# An antibody Fv against a cyanobacterial DUF4332 protein

The target was a DUF4332 domain-containing protein from Cyanobacteriota, and the sequence used may represent just one domain.

Target sequence: MHYKPTPHRTNQPQRKGSAPARLKSANWLLSQLPGLSEPDQAKLRSLNITTTHQLLKTAWTATAREALATQLNLHLQHVQKWVALADLARVPSVGCQYNGLLLHAGVATVERLAQLQAGQLHRQILKLQVTMMQRPDLCPNAGEIAHWIQQAKLLVVYERQP

Its binding site combined short helical stretches with the loops between them, offering exposed backbone, nonpolar side chains and a few charges to an antibody Fv.

Starting Fv: VH: EVQLVESGGGLVQPGGSLRLSCAASGYTISEYGMNWVRQAPGKGLEWVGMILPGANYIRYNQKFKDRFTISVDKSKNTLYLQMNSLRAEDTAVYYCARESKRGYLAYLAYWGQGTLVTVSS VL: DIQMTQSPSSLSASVGDRVTITCRASKTIFFGLAWYQQKPGKAPKLLIYSISNLQSGVPSRFSGSGSGTDFTLTISSLQPEDFATYYCQQGLTLPLTFGQGTKVEIK

The two are predicted to dock like this:
Amino acid sequence: MHYKPTPHRTNQPQRKGSAPARLKSANWLLSQLPGLSEPDQAKLRSLNITTTHQLLKTAWTATAREALATQLNLHLQHVQKWVALADLARVPSVGCQYNGLLLHAGVATVERLAQLQAGQLHRQILKLQVTMMQRPDLCPNAGEIAHWIQQAKLLVVYERQP
Amino acid sequence: EVQLVESGGGLVQPGGSLRLSCAASGYTISEYGMNWVRQAPGKGLEWVGMILPGANYIRYNQKFKDRFTISVDKSKNTLYLQMNSLRAEDTAVYYCARESKRGYLAYLAYWGQGTLVTVSS
Amino acid sequence: DIQMTQSPSSLSASVGDRVTITCRASKTIFFGLAWYQQKPGKAPKLLIYSISNLQSGVPSRFSGSGSGTDFTLTISSLQPEDFATYYCQQGLTLPLTFGQGTKVEIK
């Protein structure tokens, strides 16, 4: 299945008001992804890649990620990380605010996020927040995580449409 | 506009006590992690502690745990630092700072101007 | 506790120079790295959060990079107003910890 973005919003995704069957995939400037340096942004910009949707369009498949890594003279791991962050950020309630947390918790794709149960993911993230971070006060609540999963499911359904 | 204004600094004798205030405006103080950070003259930044008033969650840098107390008066939208048994090495500028609500990481987006505490005989 | 070690502790550079400051964490901090600028007599100012994200109003000559335990702040073309002390800070876990600072002096 080729990447097919939903009809997307501008750089500031809205959390509510969308029709249930037409959730807009959020699109971000690459400068908003955590950990993507300005030198690497400049390399991507030279390839006309400045947004997360453009990155995903260019590097959706494993072969395309390898090609991009070769083009940029970087390890494939770096490109895989950027693509994972960009993919997760498509979920409006996740965005660039929580894409890094999901990746740290072992969730690397919207497709995987859509398959999880909210209670299970919440416990997994809370364990991370308590044992490694000592900031349980910053853990997203179960309702927020259920919202992430619901939006992920909507994006996956749109990608399956002909 | 978010503003933080510290007050209550001054000269105090070793062994004395002092209470610092941080008046917050432009937001409700109970909604954000509030931090105290200090800086001794010519030295770097040192985290003192934090409070999230809405969750009754308070944490201290262990070196201050028994001498310093952080509290909030929600009706005055004001953060406090009570400092007891003061020592010369507590001489510093004390800043209050608000955490950002940008997800799961803590960084300090808003700072007051600081208030100087001098502990000297 | 996670210790943050900056280098160098001070440097001198000319206007227009590229300046690089490094910060090393004693444990992985994932994306939890921020940079602050402090001018004499002023409070610190947040420059960069989440390793590489510029805070609103920060000039694009500032950039952050790195991962895991090793991080870099770069000023691509030093300006006279960049005379300041710079601090890294990890925000992943309590206690919040800062590097010891890097003083940048303009020649």

All structures and outcomes here were computed, and no affinity was measured. Numbering runs sequentially along each chain rather than following an antibody scheme. Antibody residues are marked VH or VL, and unmarked residues belong to the target.

In the starting model, VL CDR2 lay along Ser31 to Leu36, VH CDR3 reached the region from Gln97 to Leu101, and VL CDR1 covered His104 and a patch including Pro34 and Leu85. VL CDR3 and VH CDR2 flanked the stretch from Met133 to Asp137, where VH Glu99 formed a salt bridge with Arg135. Each variant was built on, and compared with, the best design so far, called the reference.

## VH CDR3 and the neighbouring CDR2

VH p.Tyr104Ile replaced a tyrosine that packed against Tyr98, Gly100, Leu101 and Met133 and hydrogen-bonded to the Leu101 backbone. It was predicted to be severely damaging and was discarded. The complex could no longer be modelled with confidence, so no new contacts could be assigned. A short, branched side chain probably could not supply the reach, flat surface and polar tip of tyrosine.

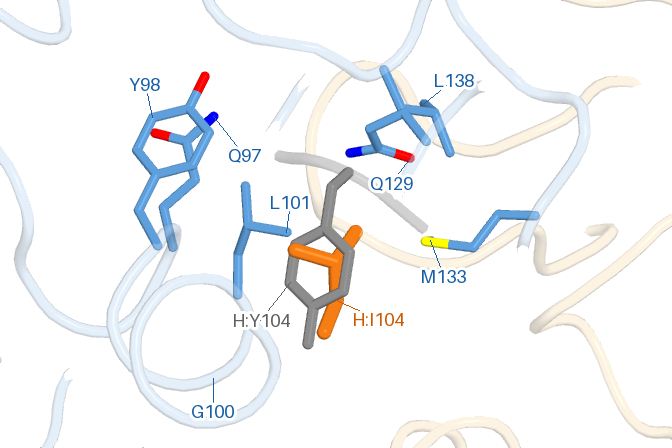
VH p.Tyr104Ile is shown near Tyr98, Gly100, Leu101 and Met133, with the old side chain gray, the new one orange and target residues blue. Throughout, dashed lines are the polar contacts of just the one model drawn; the discussion ignores those that don't recur across predictions.

VH p.Gly103Ser added a side chain where glycine had only grazed Gln97, Tyr98 and Leu138. Computed binding was essentially unchanged, and the reference stood. Serine merely brushed Gln97, which suggested room for a small group but little for it to grip.

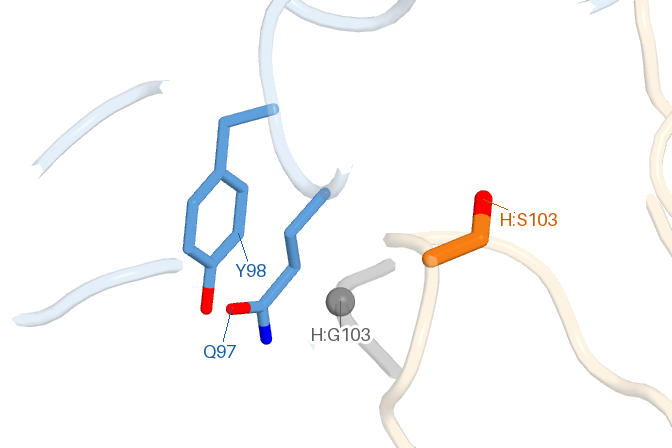
VH p.Gly103Ser is shown beside Gln97 and Tyr98.

VH p.Ala55Lys altered a CDR2 residue with no lasting target contact. The variant outperformed the reference in silico and took its place. Lysine made no steady contact either, and VH Tyr57 stopped packing on Asp137, so the contacts did not explain the gain. Longer-range attraction to the acidic Asp137 was one possibility.

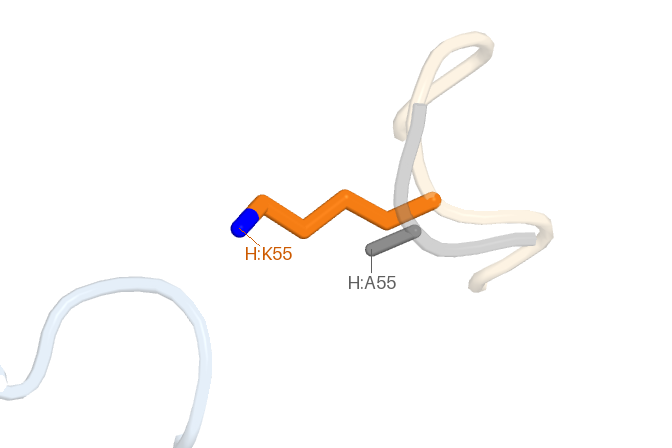
VH p.Ala55Lys is shown with no target residue close enough to be drawn.

## The CDR3 loops around Met133 and Gln97

VL p.Thr93Ser removed a methyl group from a threonine that packed on Met133 and hydrogen-bonded to the backbones of Met132 and Met133. The replacement was predicted to be tolerated, without displacing the reference. Serine kept the packing but lost both hydrogen bonds, implying that they contributed little on balance.

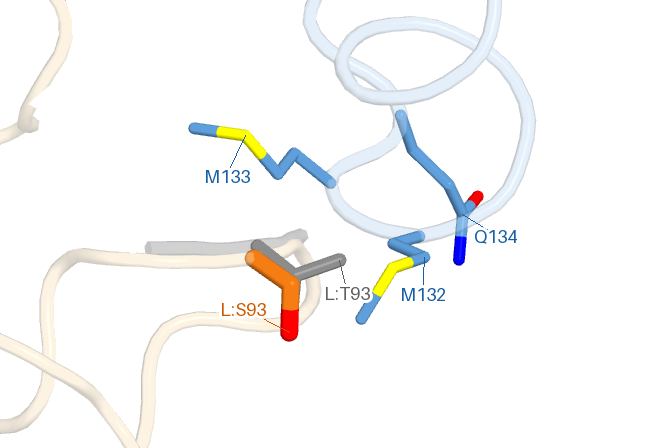
VL p.Thr93Ser is shown against Met132, Met133 and Gln134.

In VH p.Arg102Gly, the side chain removed was an arginine that only skimmed Gln97. The modelled interface neither improved nor deteriorated, and the reference was retained. Glycine lay in slight contact with Gln97 and Tyr98, while VH Tyr57 regained its packing on Asp137. Despite its size and charge, this arginine appeared dispensable.

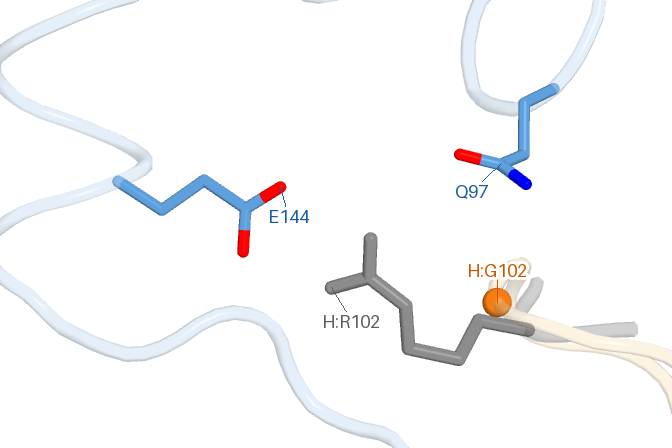
VH p.Arg102Gly is shown with Gln97 and Glu144.

VH p.Tyr104Phe + VL p.Thr93Ser changed two residues that both touched Met133. In this reference the tyrosine also packed on Gly100 and Leu101, and the threonine made its two hydrogen bonds to the target backbone. Computed binding went down sharply, and the pair was rejected. Phenylalanine kept Gly100 and Leu101 but lost Met133, while serine retained only its Met133 packing.

Because the serine alone had been neutral on the same reference, the phenylalanine was the likely cause. The tyrosine hydroxyl may help seat the ring, although its hydrogen bond to Leu101 was not evident in this particular reference.

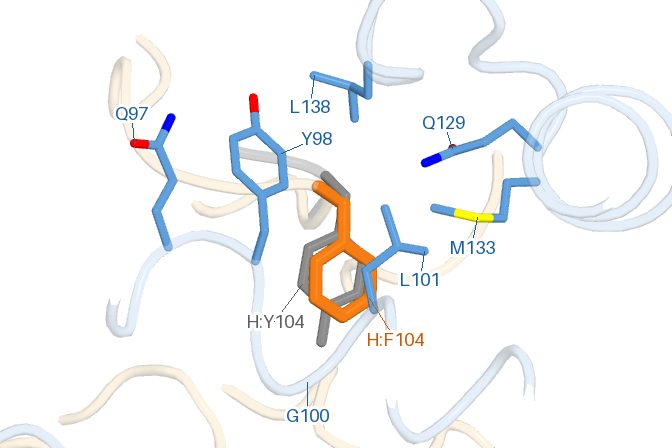
VH p.Tyr104Phe, one of the paired replacements, is shown near Gly100, Leu101 and Met133.

VL p.Leu94Val shortened a leucine that packed on Gln134 and Arg135 and used its main chain to hydrogen-bond with Met133 and Gln134. The variant performed about as well as the reference in silico and was not adopted. Valine preserved the packing but not the hydrogen bonds, and VH Tyr57 again met Asp137. A smaller aliphatic side chain seemed sufficient here.

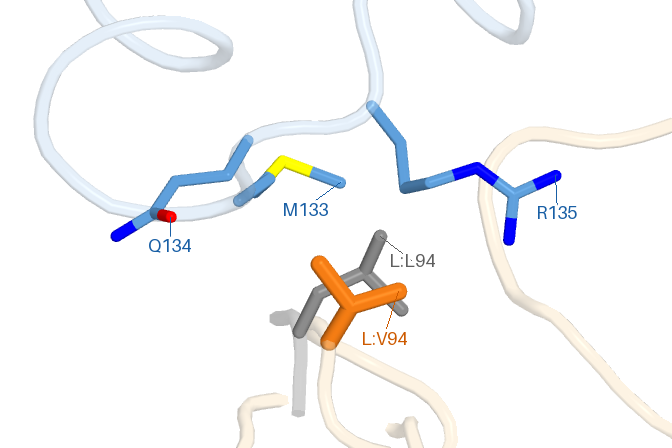
VL p.Leu94Val is shown alongside Met133, Gln134 and Arg135.

## The CDR2 loops of VH and VL

VH p.Ile58Leu moved the branch point of a side chain that had no steady contact with the target. This was predicted to boost binding, and the variant became the reference. Leucine also stayed clear of the target, but its neighbours engaged: VH Lys55 and VH Tyr57 both packed on Asp137, and the lysine hydrogen-bonded to its backbone. The benefit was plausibly indirect, arising from a shift in how the loop sat.

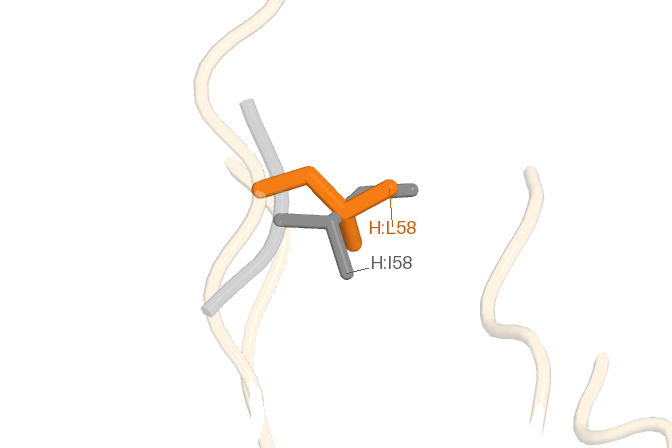
VH p.Ile58Leu is shown without target residues, as none lies near enough.

VL p.Ser52Arg put a long cation in place of a serine that lay against Gly35 and hydrogen-bonded to the backbones of Gly35 and Leu36. The modelled interface deteriorated greatly, so the serine stayed. Arginine bonded to the Ser31 and Leu36 backbones and packed on Leu36 and Ser37, but lost Gly35. In addition, VL Ser50 lost its packing on Pro34 and VL Asn53 its bond to Leu33. The bulky side chain probably disturbed a close fit shared by several residues, at a cost its own contacts could not repay.

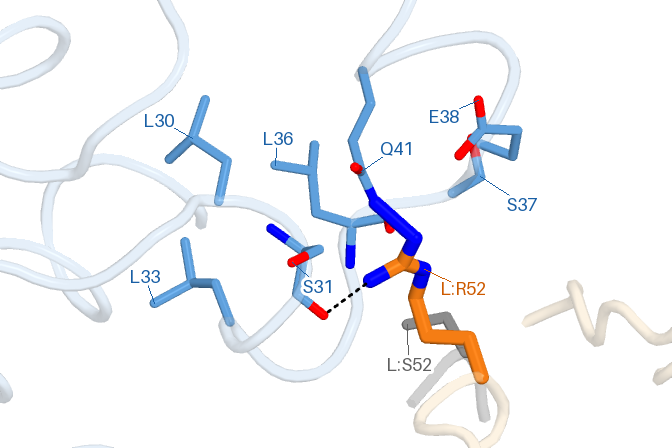
VL p.Ser52Arg is shown among Ser31, Leu33, Leu36 and Ser37.

VL p.Ser50Arg made the same exchange two positions away, where serine packed on Pro34 and shared a main-chain hydrogen bond with Gly35. It was predicted to be tolerated but brought no advantage, leaving the reference in place. Arginine kept both interactions, packed on Cys96 and bonded to its backbone, while VH Arg102 gained packing on Tyr98. This position apparently gave a long side chain a way out without disrupting the loop, though the extra contacts earned nothing.

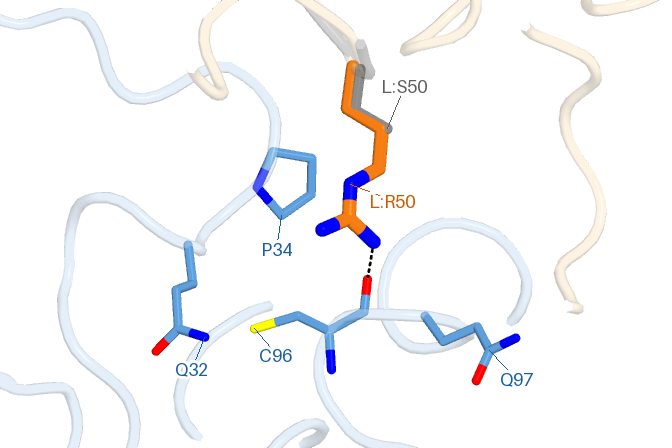
VL p.Ser50Arg is shown with Gln32, Pro34, Cys96 and Gln97.

## The Met133 to Asp137 stretch and the adjacent helix

VH p.Leu52Asn + VL p.Thr93Ser replaced a leucine resting on Asp137 and the threonine that bonded to the Met132 and Met133 backbones and packed on Met133. Together they were predicted to be advantageous, and both entered the new reference. Asparagine kept the packing and added a hydrogen bond to Asp137, although VH Lys55 lost its bond to that residue's backbone. Serine again kept only its packing.

A polar amide should suit a carboxylate better than a hydrocarbon does. The earlier neutral result for serine also pointed toward asparagine, but asparagine was never introduced alone, so the gain belonged to the pair.

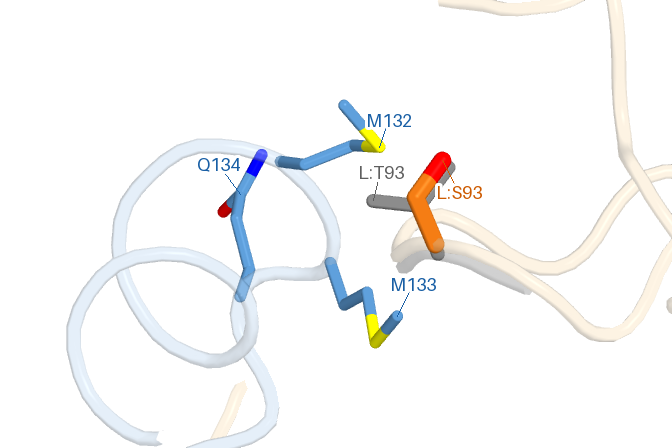
VL p.Thr93Ser, one member of the pair, is shown beside Met132, Met133 and Gln134.

VH p.Tyr104Asp + VL p.Phe30Arg exchanged two aromatic residues for charged ones. The tyrosine had packed on Gly100, Leu101 and Met133 and bonded to the Leu101 backbone, and the phenylalanine had rested on His104. The combination was predicted to diminish binding and was dropped. Aspartate still touched Leu101 and Met133 but lost Gly100 and the hydrogen bond, whereas arginine packed on His104 and bonded to it. A carboxylate in a largely nonpolar patch was a plausible liability, but the two effects could not be separated.

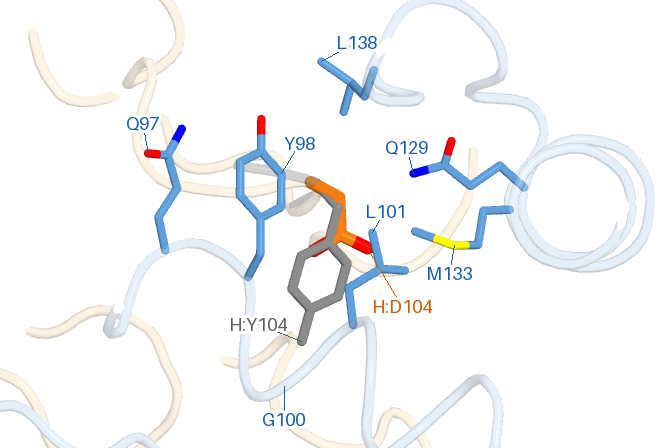
VH p.Tyr104Asp, one of the two replacements, is shown near Gly100, Leu101 and Met133.

VH p.Arg59Thr removed a positive charge from a position without steady target contacts. Computed binding held level, and the reference remained. Threonine was equally uninvolved, consistent with a position at the margin of the site.

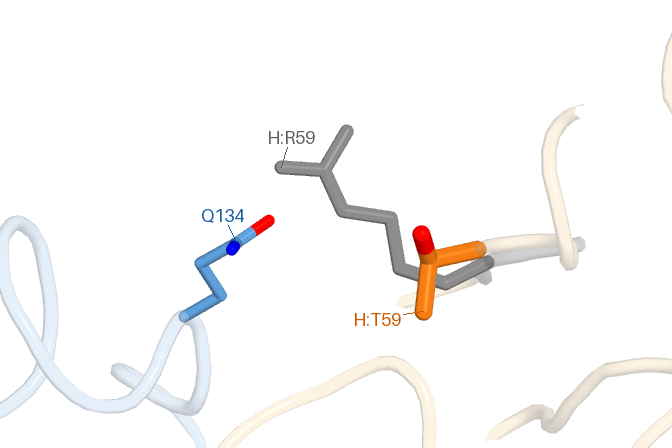
VH p.Arg59Thr is shown with Gln134.

VH p.Asn52Asp converted the amide that packed on and hydrogen-bonded to Asp137 into a carboxylate. No appreciable change in binding was predicted, and asparagine was kept. Aspartate retained the packing but lost the bond and brought like charges close together. Meanwhile, VH Lys55 recovered its bond to the Asp137 backbone and VL Leu94 gained packing on Gln134. These gains may have offset the repulsion, or the asparagine's bond may have mattered less than having a small polar residue here.

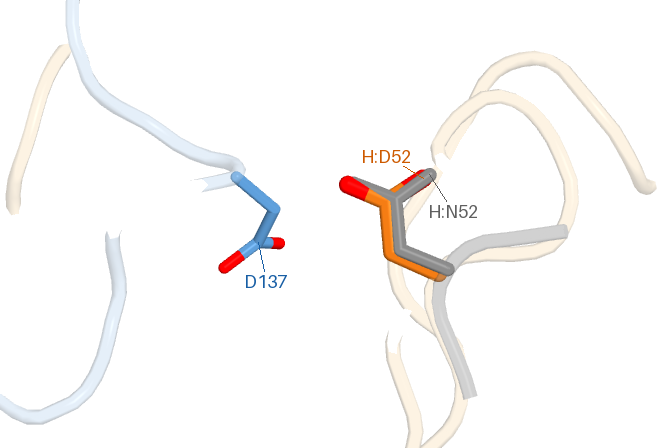
VH p.Asn52Asp is shown next to Asp137.

VL p.Leu94Ile substituted an isomer for the leucine that packed on Arg135 and made main-chain hydrogen bonds with Met133 and Gln134. This too was predicted to be tolerated, and the reference did not change. Isoleucine reproduced all of those contacts. As with valine, the exact shape of the aliphatic side chain seemed unimportant.

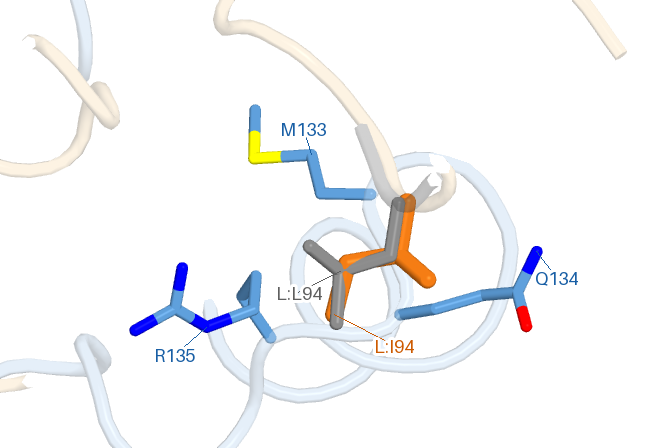
VL p.Leu94Ile is shown against Met133, Gln134 and Arg135.

## What the modelled interface favored

The best design carried VH p.Leu52Asn + p.Ala55Lys + p.Ile58Leu together with VL p.Thr93Ser. It far outperformed the starting Fv in silico, and its interface was predicted with confidence.

Final Fv: VH: EVQLVESGGGLVQPGGSLRLSCAASGYTISEYGMNWVRQAPGKGLEWVGMINPGKNYLRYNQKFKDRFTISVDKSKNTLYLQMNSLRAEDTAVYYCARESKRGYLAYLAYWGQGTLVTVSS VL: DIQMTQSPSSLSASVGDRVTITCRASKTIFFGLAWYQQKPGKAPKLLIYSISNLQSGVPSRFSGSGSGTDFTLTISSLQPEDFATYYCQQGLSLPLTFGQGTKVEIK

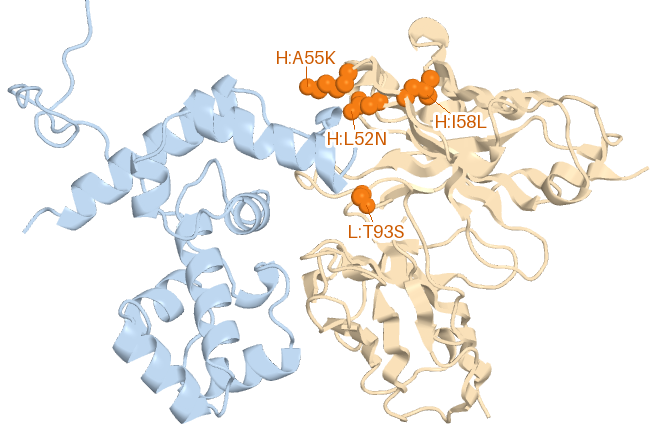
The whole final complex is shown with the target pale blue, the Fv pale orange and the side chains that differ from the start as orange spheres.

The predictions favored tyrosine at VH 104, against Gly100, Leu101 and Met133, and a small hydrogen-bonding serine at VL 52, against the Gly35 loop. Near Asp137 they favored asparagine or aspartate at VH 52 and lysine at VH 55, supported by leucine at VH 58. The VH Glu99 salt bridge and the packing of VH Tyr57 and VL Phe31 were present at both start and finish, but were not tested by replacement.

VL 93 accepted serine or threonine, VL 94 accepted leucine, valine or isoleucine, and the replacements at VL 50 and VH 59, 102 and 103 made little difference. The models argued against giving up the VH 104 tyrosine, even for phenylalanine, and against crowding VL 52 with a bulky side chain, even one that makes new contacts.